# Reading a Basic, Greasy Groove: Study Questions on a Binder for Ribonuclease P Protein Component

How does a small protein hold a surface that is both oily and strongly positive? The target is the ribonuclease P protein component from a member of the Parcubacteria group. The site studied here sets hydrophobic side chains among lysines and arginines, so a binder must bury greasy surface and also answer positive charge. The binder is a minibinder of 65 residues. All structures and outcomes here are computed: a model predicts each interface and judges the change in binding from it, and nothing has been measured.

Target sequence: MLAKKYRLAKEKDFKKIIASGRSFFSPSFRLRYLATNLDFSRLAVIVSAKISKKATVRNRLKRQMREIIRLNLKQIKPGYDILVYFKNQALGKDYHELEQEFISALKKLRLV

Starting binder sequence: MEERMERIEVLFELMEILEEKMKKDDEEARWLYKMALNIWDNGISSEAIKALKRAVEEYERRREK

A model of the two together, with the target as the first chain:
């Protein structure tokens, strides 16, 4: 479980990412990210209802991604707000594949 | 907090749909996207989200051919 400090939750923070953030496109997800003045990074995970109408499936994906984030949080560069938006292709991937894809994306963005 | 996050998730979903349509110079999609931005500016209410969702669904229905 990701500590509250590291959770993106406030409406104003999401608005800033939409207005000024950058995007990175990956097969299983889209990352939106924005530099901040904080000494740590905050993350949020979004799973569309179009991926699955079953809440159990969407919640499982959210839990998987939050665990991936939690276990890798120390290596994530501080000072960023990061949105992880899942795409349909994520349904065909296991935990290890999602983790590798996530870390690879962060490396390409110089966020790890 | 969870109900607010659910509304935010719906809003992002609708914006993702519209962004894809806007790549094709769709004027109606661009107008709907401006409505989505207004929701962020004026507060994310359940009523506003439901209204935008219905508008996007109607838009998709008309263009589904």
């Amino acid at each position: 479980m990701l500590a509250k400090k590291y959770r993106l939750a406030k409406e104003k923070d999401f608005k800033k990412i939409i207005a000024s953030g950058r995007s990175f496109f990956s097969p299983s997800f889209r990352l939106r990210y924005l530099a901040t003045n904080l000494d740590f990074s905050r993350l949020a995970v979004i799973v569309s209802a179009k991926i699955s109408k079953k809440a159990t499936v969407r919640n499982r994906l959210k839990r998987q991604m939050r665990e991936i984030i939690r276990l890798n949080l120390k290596q994530i560069k501080p000072g960023y707000d990061i949105l992880v938006y899942f795409k349909n292709q994520a349904l065909g991937k296991d935990y290890h594949e999602l983790e590798q894809e996530f870390i690879s994306a962060l490396k390409k963005l110089r966020l790890v | 907090m969870e109900e607010r996050m659910e509304r935010i998730e719906v809003l992002f979903e609708l914006m993702e749909i519209l962004e894809e349509k806007m790549k094709k110079d769709d004027e109606e999609a661009r107008w709907l996207y401006k409505m989505a931005l207004n929701i962020w500016d004026n507060g994310i209410s359940s009523e506003a989200i439901k209204a935008l969702k219905r508008a996007v669904e109607e838009y998709e229905r008309r263009r589904e051919k």

On the target, F14, I18, I46 and L83 supply the greasy surface, while K15, R30, R32, K50 and K62 supply positive charge. E11 is an acidic exception, and Y85 offers an aromatic ring with a polar hydroxyl. The starting binder meets this site mostly with its first helix, helped by the second helix, a loop residue (I44) and E60 on the third helix. The starting design is the first baseline; each candidate is compared with the baseline of the moment and replaces it only if predicted to bind better.

## 1. I44→A

True or false: relative to the baseline, I44→A would favor binding to the target.

Result: False; it is predicted to disfavor binding, and the baseline stays. I44 lies in a binder loop, where it rests against the target's E11. For A44 the model settles on no reliable placement. Alanine is much smaller than isoleucine, so a likely reason is lost contact area at the edge of the interface.

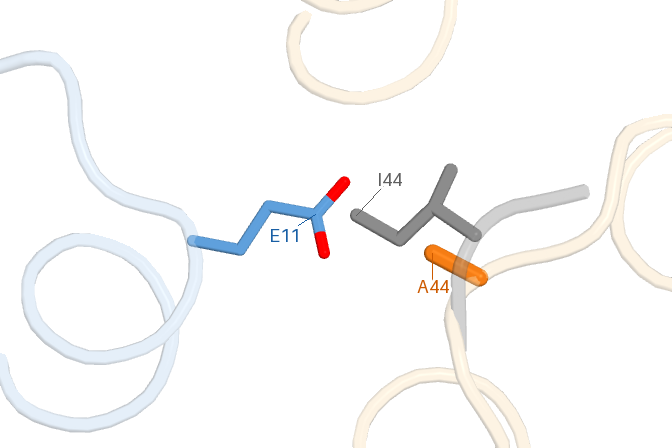
Close-up of I44→A near the target's E11, with the old side chain gray, the new one orange and the target's residue blue. Each close-up shows one of several predicted models, with close polar atoms joined by dashes; the text follows the consensus of the predictions, so the two can differ.

## 2. E13→D/I17→F

Kindly say what you would expect E13→D/I17→F to do to the strength of binding, if anything.

Result: Probably strengthen it, according to the prediction, and this candidate becomes the baseline. Both residues are on the first helix. E13 hydrogen-bonds to the target's S48 and lies against S48 and K50. D13 keeps the S48 bond and adds hydrogen bonds to Y85 and to the backbone of A49. At position 17, isoleucine's packing on K50 thins to a slight touch with phenylalanine. The shorter acid may suit this polar corner better, but the two substitutions arrive together, so neither can claim the gain.

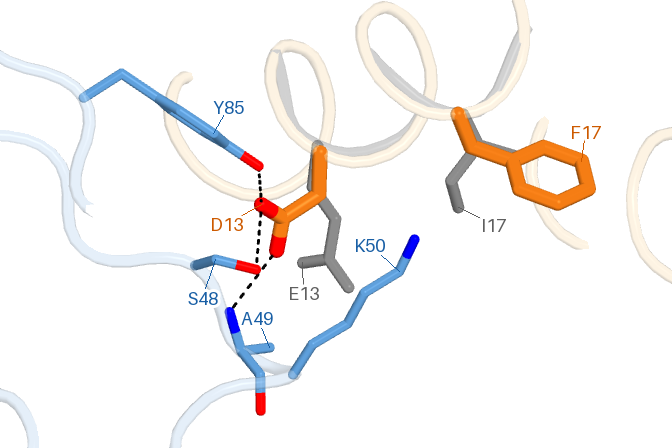
Close-up of E13→D/I17→F beside the target's S48, A49, K50 and Y85.

## 3. M5→Y/F17→T

We are deciding which designs to keep: should the M5→Y/F17→T candidate bind the target worse than the baseline?

Result: No, it is predicted to bind about as well, so the baseline stays. M5, near the start of the first helix, packs on the target's F14. Y5 instead hydrogen-bonds to the backbone of V45, while T17 gains a hydrogen bond to K50. Nearby, the binder's F12 shifts its packing from F14 to R32. The new polar contacts may simply offset the lost greasy ones.

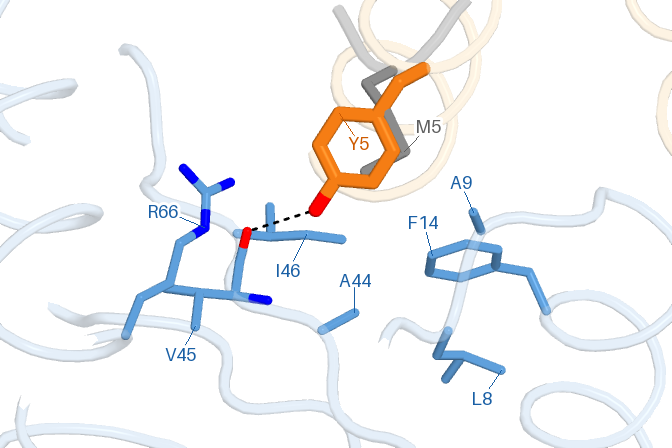
Close-up of M5→Y near the target's F14, V45 and I46.

## 4. E19→H

True or false: compared with the baseline, E19→H changes binding to the target very little.

Result: False; binding is predicted to deteriorate, and the baseline stays. E19, on the first helix, forms salt bridges with the target's R30 and R32. H19 has no placement the model can trust. Histidine lacks glutamate's negative charge, which probably matters opposite two arginines.

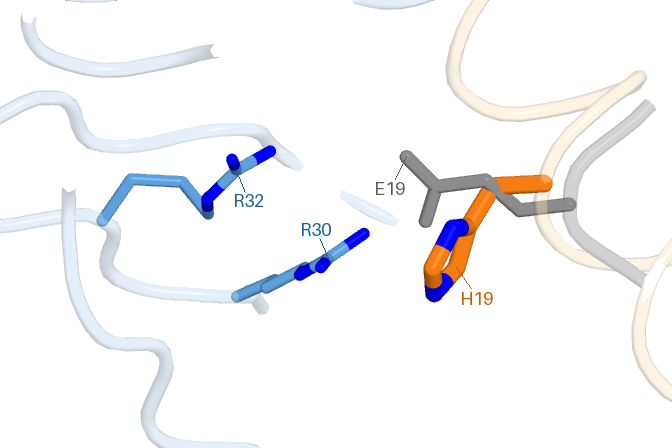
Close-up of E19→H facing the target's R30 and R32.

## 5. F12→K/L37→A

True or false: relative to the baseline, F12→K/L37→A would favor binding to the target.

Result: False; it is predicted to disfavor binding by a large margin, and the baseline stays. F12, mid-way along the first helix, packs on the target's F14, I18, I46 and L83. L37, on the second helix, makes only light contact with I18. Neither replacement is placed with confidence. A charged lysine is a poor match for a greasy pocket with arginine close by, though the pair does not show how much L37→A contributes.

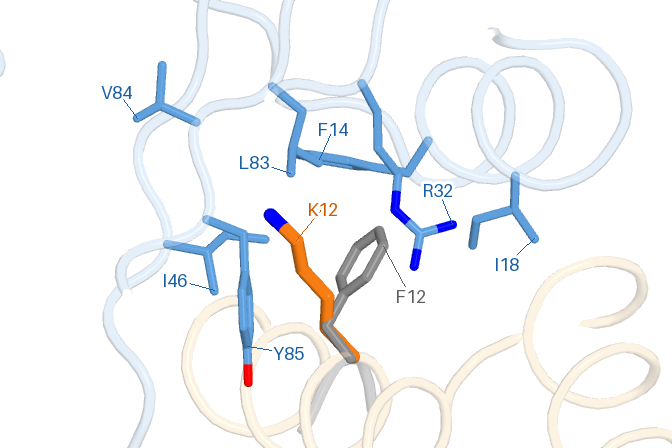
Close-up of F12→K, laid onto the earlier design's pose, near the target's F14, I18, I46 and L83.

## 6. E9→P/F17→Y

What would you expect E9→P/F17→Y to do to the strength of binding, if anything?

Result: Probably nothing; the predicted binding is about the same, and the baseline stays. E9, on the first helix, packs on the target's I46 and forms a salt bridge with K62. P9 gives up the salt bridge but touches I46 and A49. Y17 finds no lasting partner, and M5, I8 and F12 all lose their packing on F14, while D41 gains packing on K15. With so many contacts lost, an unchanged outcome is not explained by the contacts.

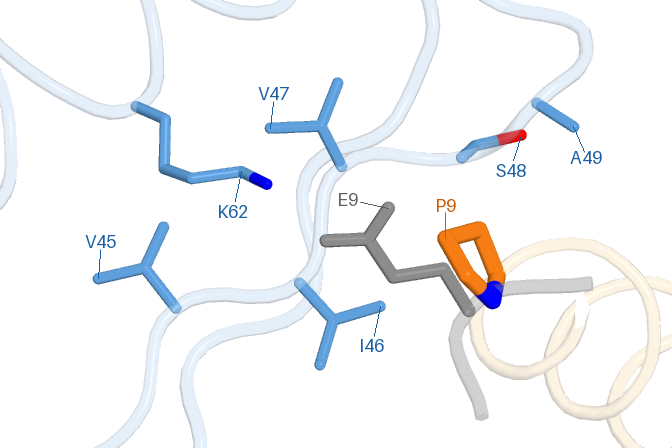
Close-up of E9→P near the target's I46, A49 and K62.

## 7. E19→N/I44→Q

May I ask whether the E19→N/I44→Q variant should bind the target worse than the baseline?

Result: Yes, much worse, by the model's prediction, and the baseline stays. The pair touches two separate spots: E19's salt bridges with the target's R30 and R32, and I44's packing on E11. Neither new side chain is confidently positioned. Asparagine is neutral where glutamate is charged, and glutamine is polar where isoleucine is greasy, so both changes may hurt; their shares cannot be separated.

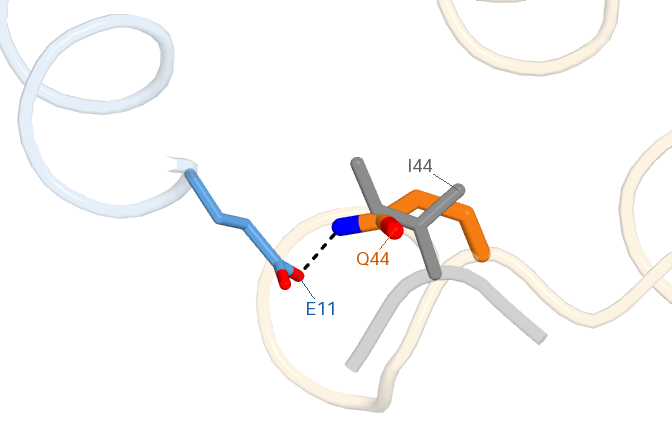
Close-up of I44→Q near the target's E11.

## 8. E9→Q

True or false: compared with the baseline, E9→Q changes binding to the target very little.

Result: False; binding is predicted to deteriorate sharply, and the baseline stays. E9 packs on the target's I46 and pairs with K62, whereas Q9 has no dependable pose. Glutamine is nearly the same size as glutamate but uncharged, so the lost charge opposite K62 is the likeliest reason.

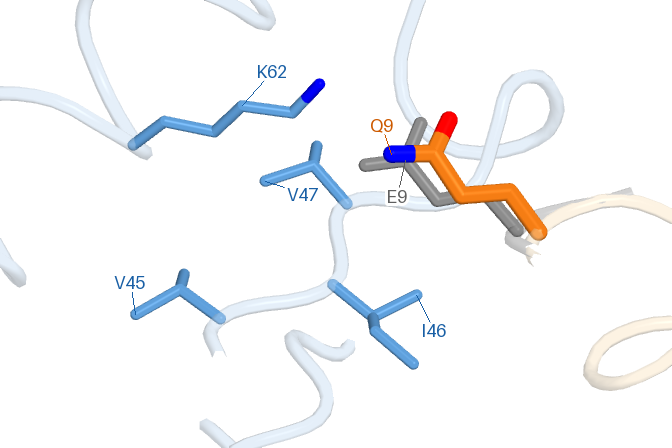
Close-up of E9→Q near the target's I46 and K62.

## 9. Y33→F/D41→K

True or false: relative to the baseline, Y33→F/D41→K would favor binding to the target.

Result: False; it is predicted to disfavor binding, and the baseline stays. Both residues are on the second helix. Y33 only grazes the target's I18, while D41 forms a salt bridge with K15. Neither replacement is confidently placed. Lysine at 41 would set positive charge against positive charge, a plausible cause, though the pairing leaves the part played by Y33→F open.

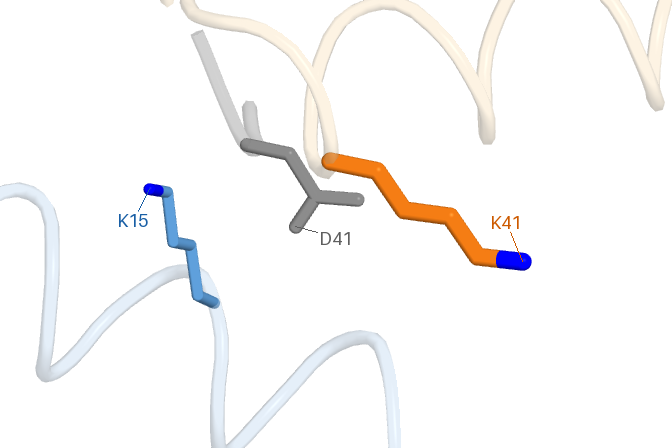
Close-up of D41→K facing the target's K15.

## 10. E16→M/Y33→F

Kindly say what E16→M/Y33→F should do to the strength of binding, if anything.

Result: Probably strengthen it, the model predicts, and this candidate becomes the baseline. E16, on the first helix, packs on the target's R30 and Y85 and forms salt bridges with R30 and R32. M16 gives up that charge pairing and packs on R32 and Y85. F33 now packs on I18. Around them, E20 gains a salt bridge with R30 as E19 loses its own, L37 gains packing on K15, and R4 and F12 lose their contacts with E11 and F14. Added greasy contact may outweigh the lost charge, but the credit belongs to the pair.

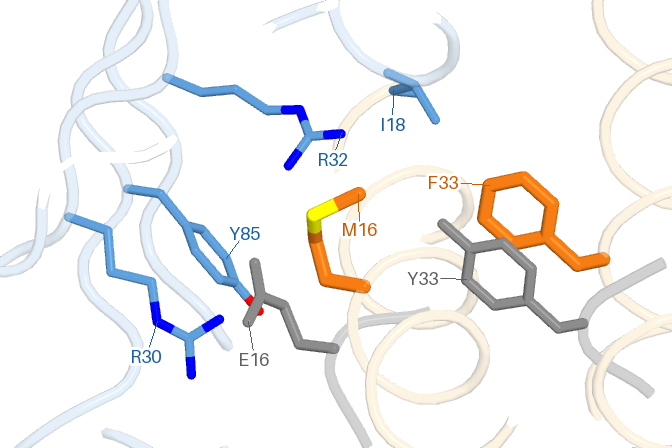
Close-up of E16→M/Y33→F near the target's I18, R30, R32 and Y85.

## 11. M5→S

Should the M5→S variant of the binder bind the target worse than the baseline?

Result: No, it is predicted to bind better, and it becomes the baseline. M5 packs on the target's F14, while S5 makes no lasting contact at all. Elsewhere, D41 adds packing on K15. The gain comes despite a lost greasy contact, so the contacts explain it poorly; perhaps a small polar residue is simply more at ease at this spot.

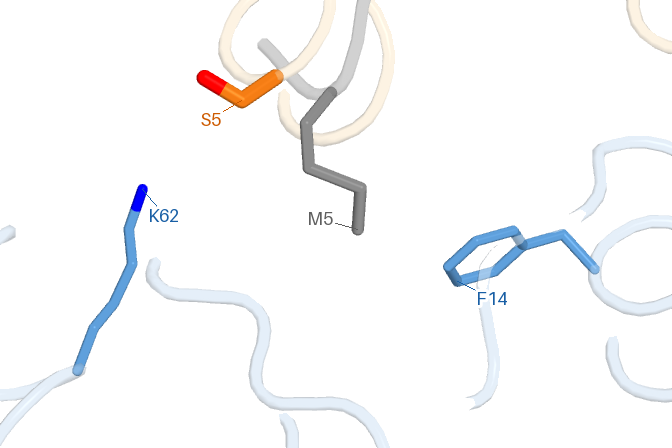
Close-up of M5→S near the target's F14 and K62.

## 12. E9→M

True or false: compared with the baseline, E9→M changes binding to the target very little.

Result: False; binding is predicted to deteriorate severely, and the baseline stays. E9 again packs on the target's I46 and pairs with K62, and M9 gets no trustworthy placement. Methionine could offer greasy contact but no charge for K62, which probably costs more than it gains.

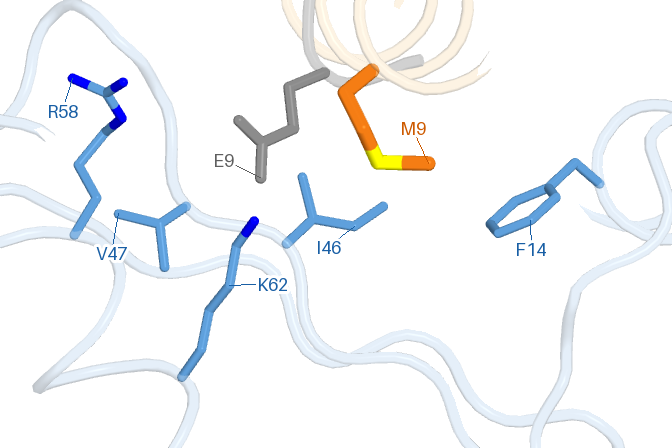
Close-up of E9→M near the target's F14, I46 and K62.

## 13. F12→T

True or false: relative to the baseline, F12→T would favor binding to the target.

Result: True; it is predicted to favor binding by a large margin, and it becomes the baseline. F12 now packs on the target's I18, I46, L83 and Y85, and T12 keeps only I18 and I46. Meanwhile D13 regains a hydrogen bond to the backbone of A49, M16 adds packing on R30, and E19 recovers its salt bridge with R30. R4 loses a hydrogen bond to the backbone of A9, and E20 its salt bridge with R30. A smaller side chain may leave room for these neighbors to engage.

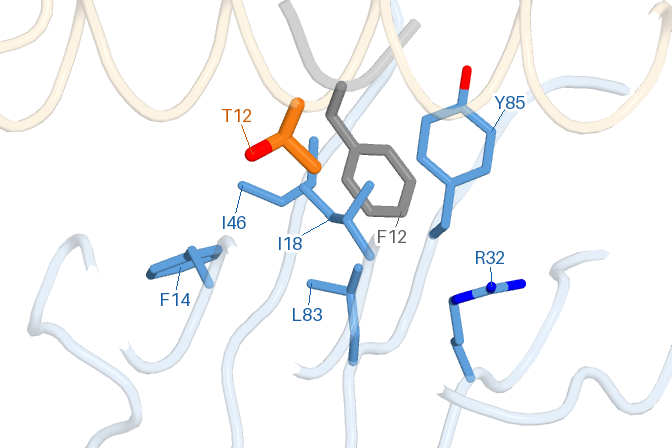
Close-up of F12→T near the target's I18, I46, L83 and Y85.

## 14. M16→P/F33→L

What would you expect M16→P/F33→L to do to the strength of binding, if anything?

Result: Probably weaken it, and by a lot, in the model's view; the baseline stays. M16 packs on the target's R30, R32, L83 and Y85, and F33 packs on I18 and A19. Neither replacement has a pose to rely on. Proline fits badly inside a helix, which may disturb the first helix, but F33→L changes at the same time.

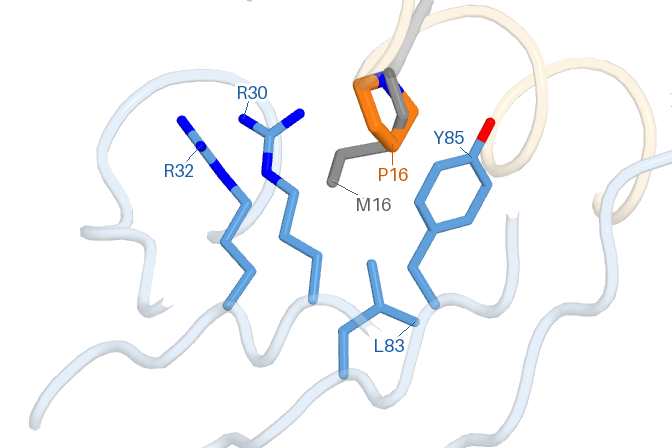
Close-up of M16→P, laid onto the earlier design's pose, near the target's R30, R32, L83 and Y85.

## 15. D41→G

Should the D41→G variant bind the target worse than the baseline?

Result: Yes, worse than the baseline, by prediction, so the baseline stays. D41 packs on the target's K15 and forms a salt bridge with it. Glycine has no side chain to do either; G41 offers only a hydrogen bond from its backbone to E11. E19 also loses packing on R32, and L37 on A19. The missing negative charge opposite K15 is the likely cost.

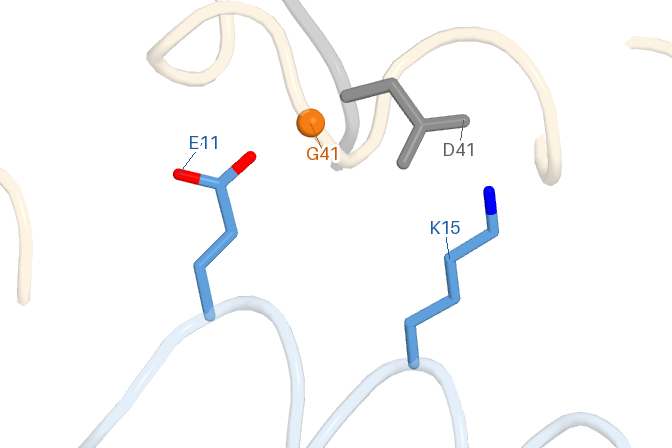
Close-up of D41→G near the target's E11 and K15.

## 16. S5→M

True or false: compared with the baseline, S5→M changes binding to the target very little.

Result: False; binding is predicted to deteriorate greatly, and the baseline stays. S5 has no lasting target contact, and M5 packs on the target's F14. E20 also gains a salt bridge with R30, but E19 loses packing on R32, L37 on A19, and D41 on K15. Those losses may outweigh the new contacts, though they hardly account for so large a drop.

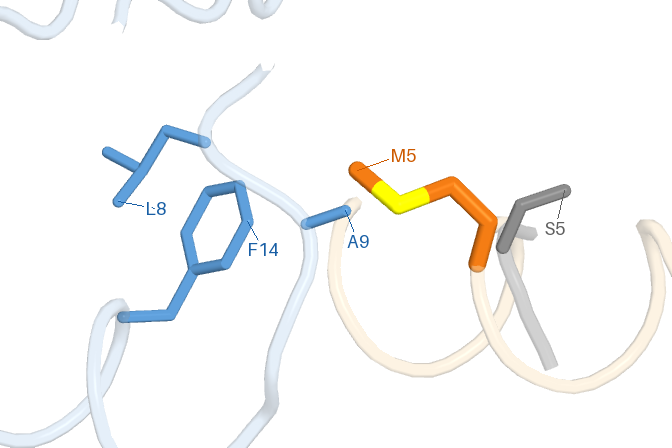
Close-up of S5→M near the target's F14.

## The final design

The overall best is the F12→T candidate, which also carries M5→S, E13→D, E16→M, I17→F and Y33→F. It is predicted to bind far better than the starting design.

Final binder sequence: MEERSERIEVLTDLMMFLEEKMKKDDEEARWLFKMALNIWDNGISSEAIKALKRAVEEYERRREK

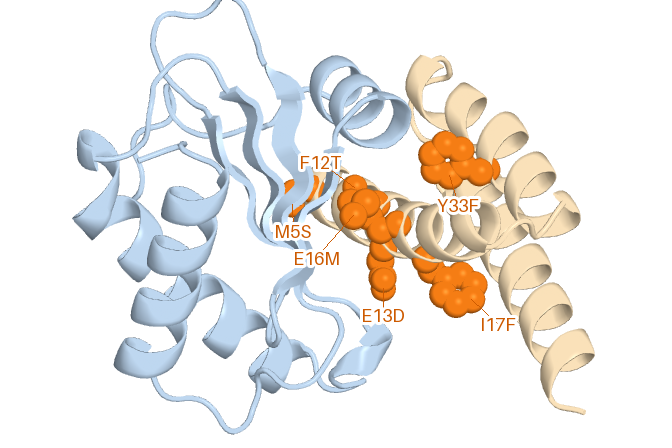
The whole final complex, with the target pale blue, the binder pale orange and the side chains that differ from the start shown as orange spheres.

## What this target wants from a binder

The predictions favor a first helix that places acids opposite the target's basic residues. Position 19 wants glutamate for R30 and R32: histidine alone is predicted to weaken binding, and asparagine does so in a pair. Position 9 also favors glutamate, for I46 and K62. Neutral glutamine and greasy methionine both fare far worse, although proline, paired with F17→Y, comes out even. On the second helix, position 41 wants aspartate for K15; glycine is worse alone, and lysine is worse in a pair.

Not every charge is worth keeping. Methionine at 16, against R32 and Y85, belongs to a predicted gain shared with phenylalanine at 33, and the proline and leucine pair at those positions is strongly disfavored. Aspartate at 13 suits S48, Y85 and the A49 backbone, but its gain is shared with phenylalanine at 17, a position whose preference remains unsettled.

Size matters as well. Position 12 favors compact threonine over phenylalanine, while lysine there belongs to a strongly disfavored pair. Position 5 favors serine over methionine, tested in both directions. The loop at 44 wants isoleucine's bulk against E11. What to avoid, then, is neutralizing the acids that face K15, K62, R30 and R32, and assuming that a larger greasy side chain always helps.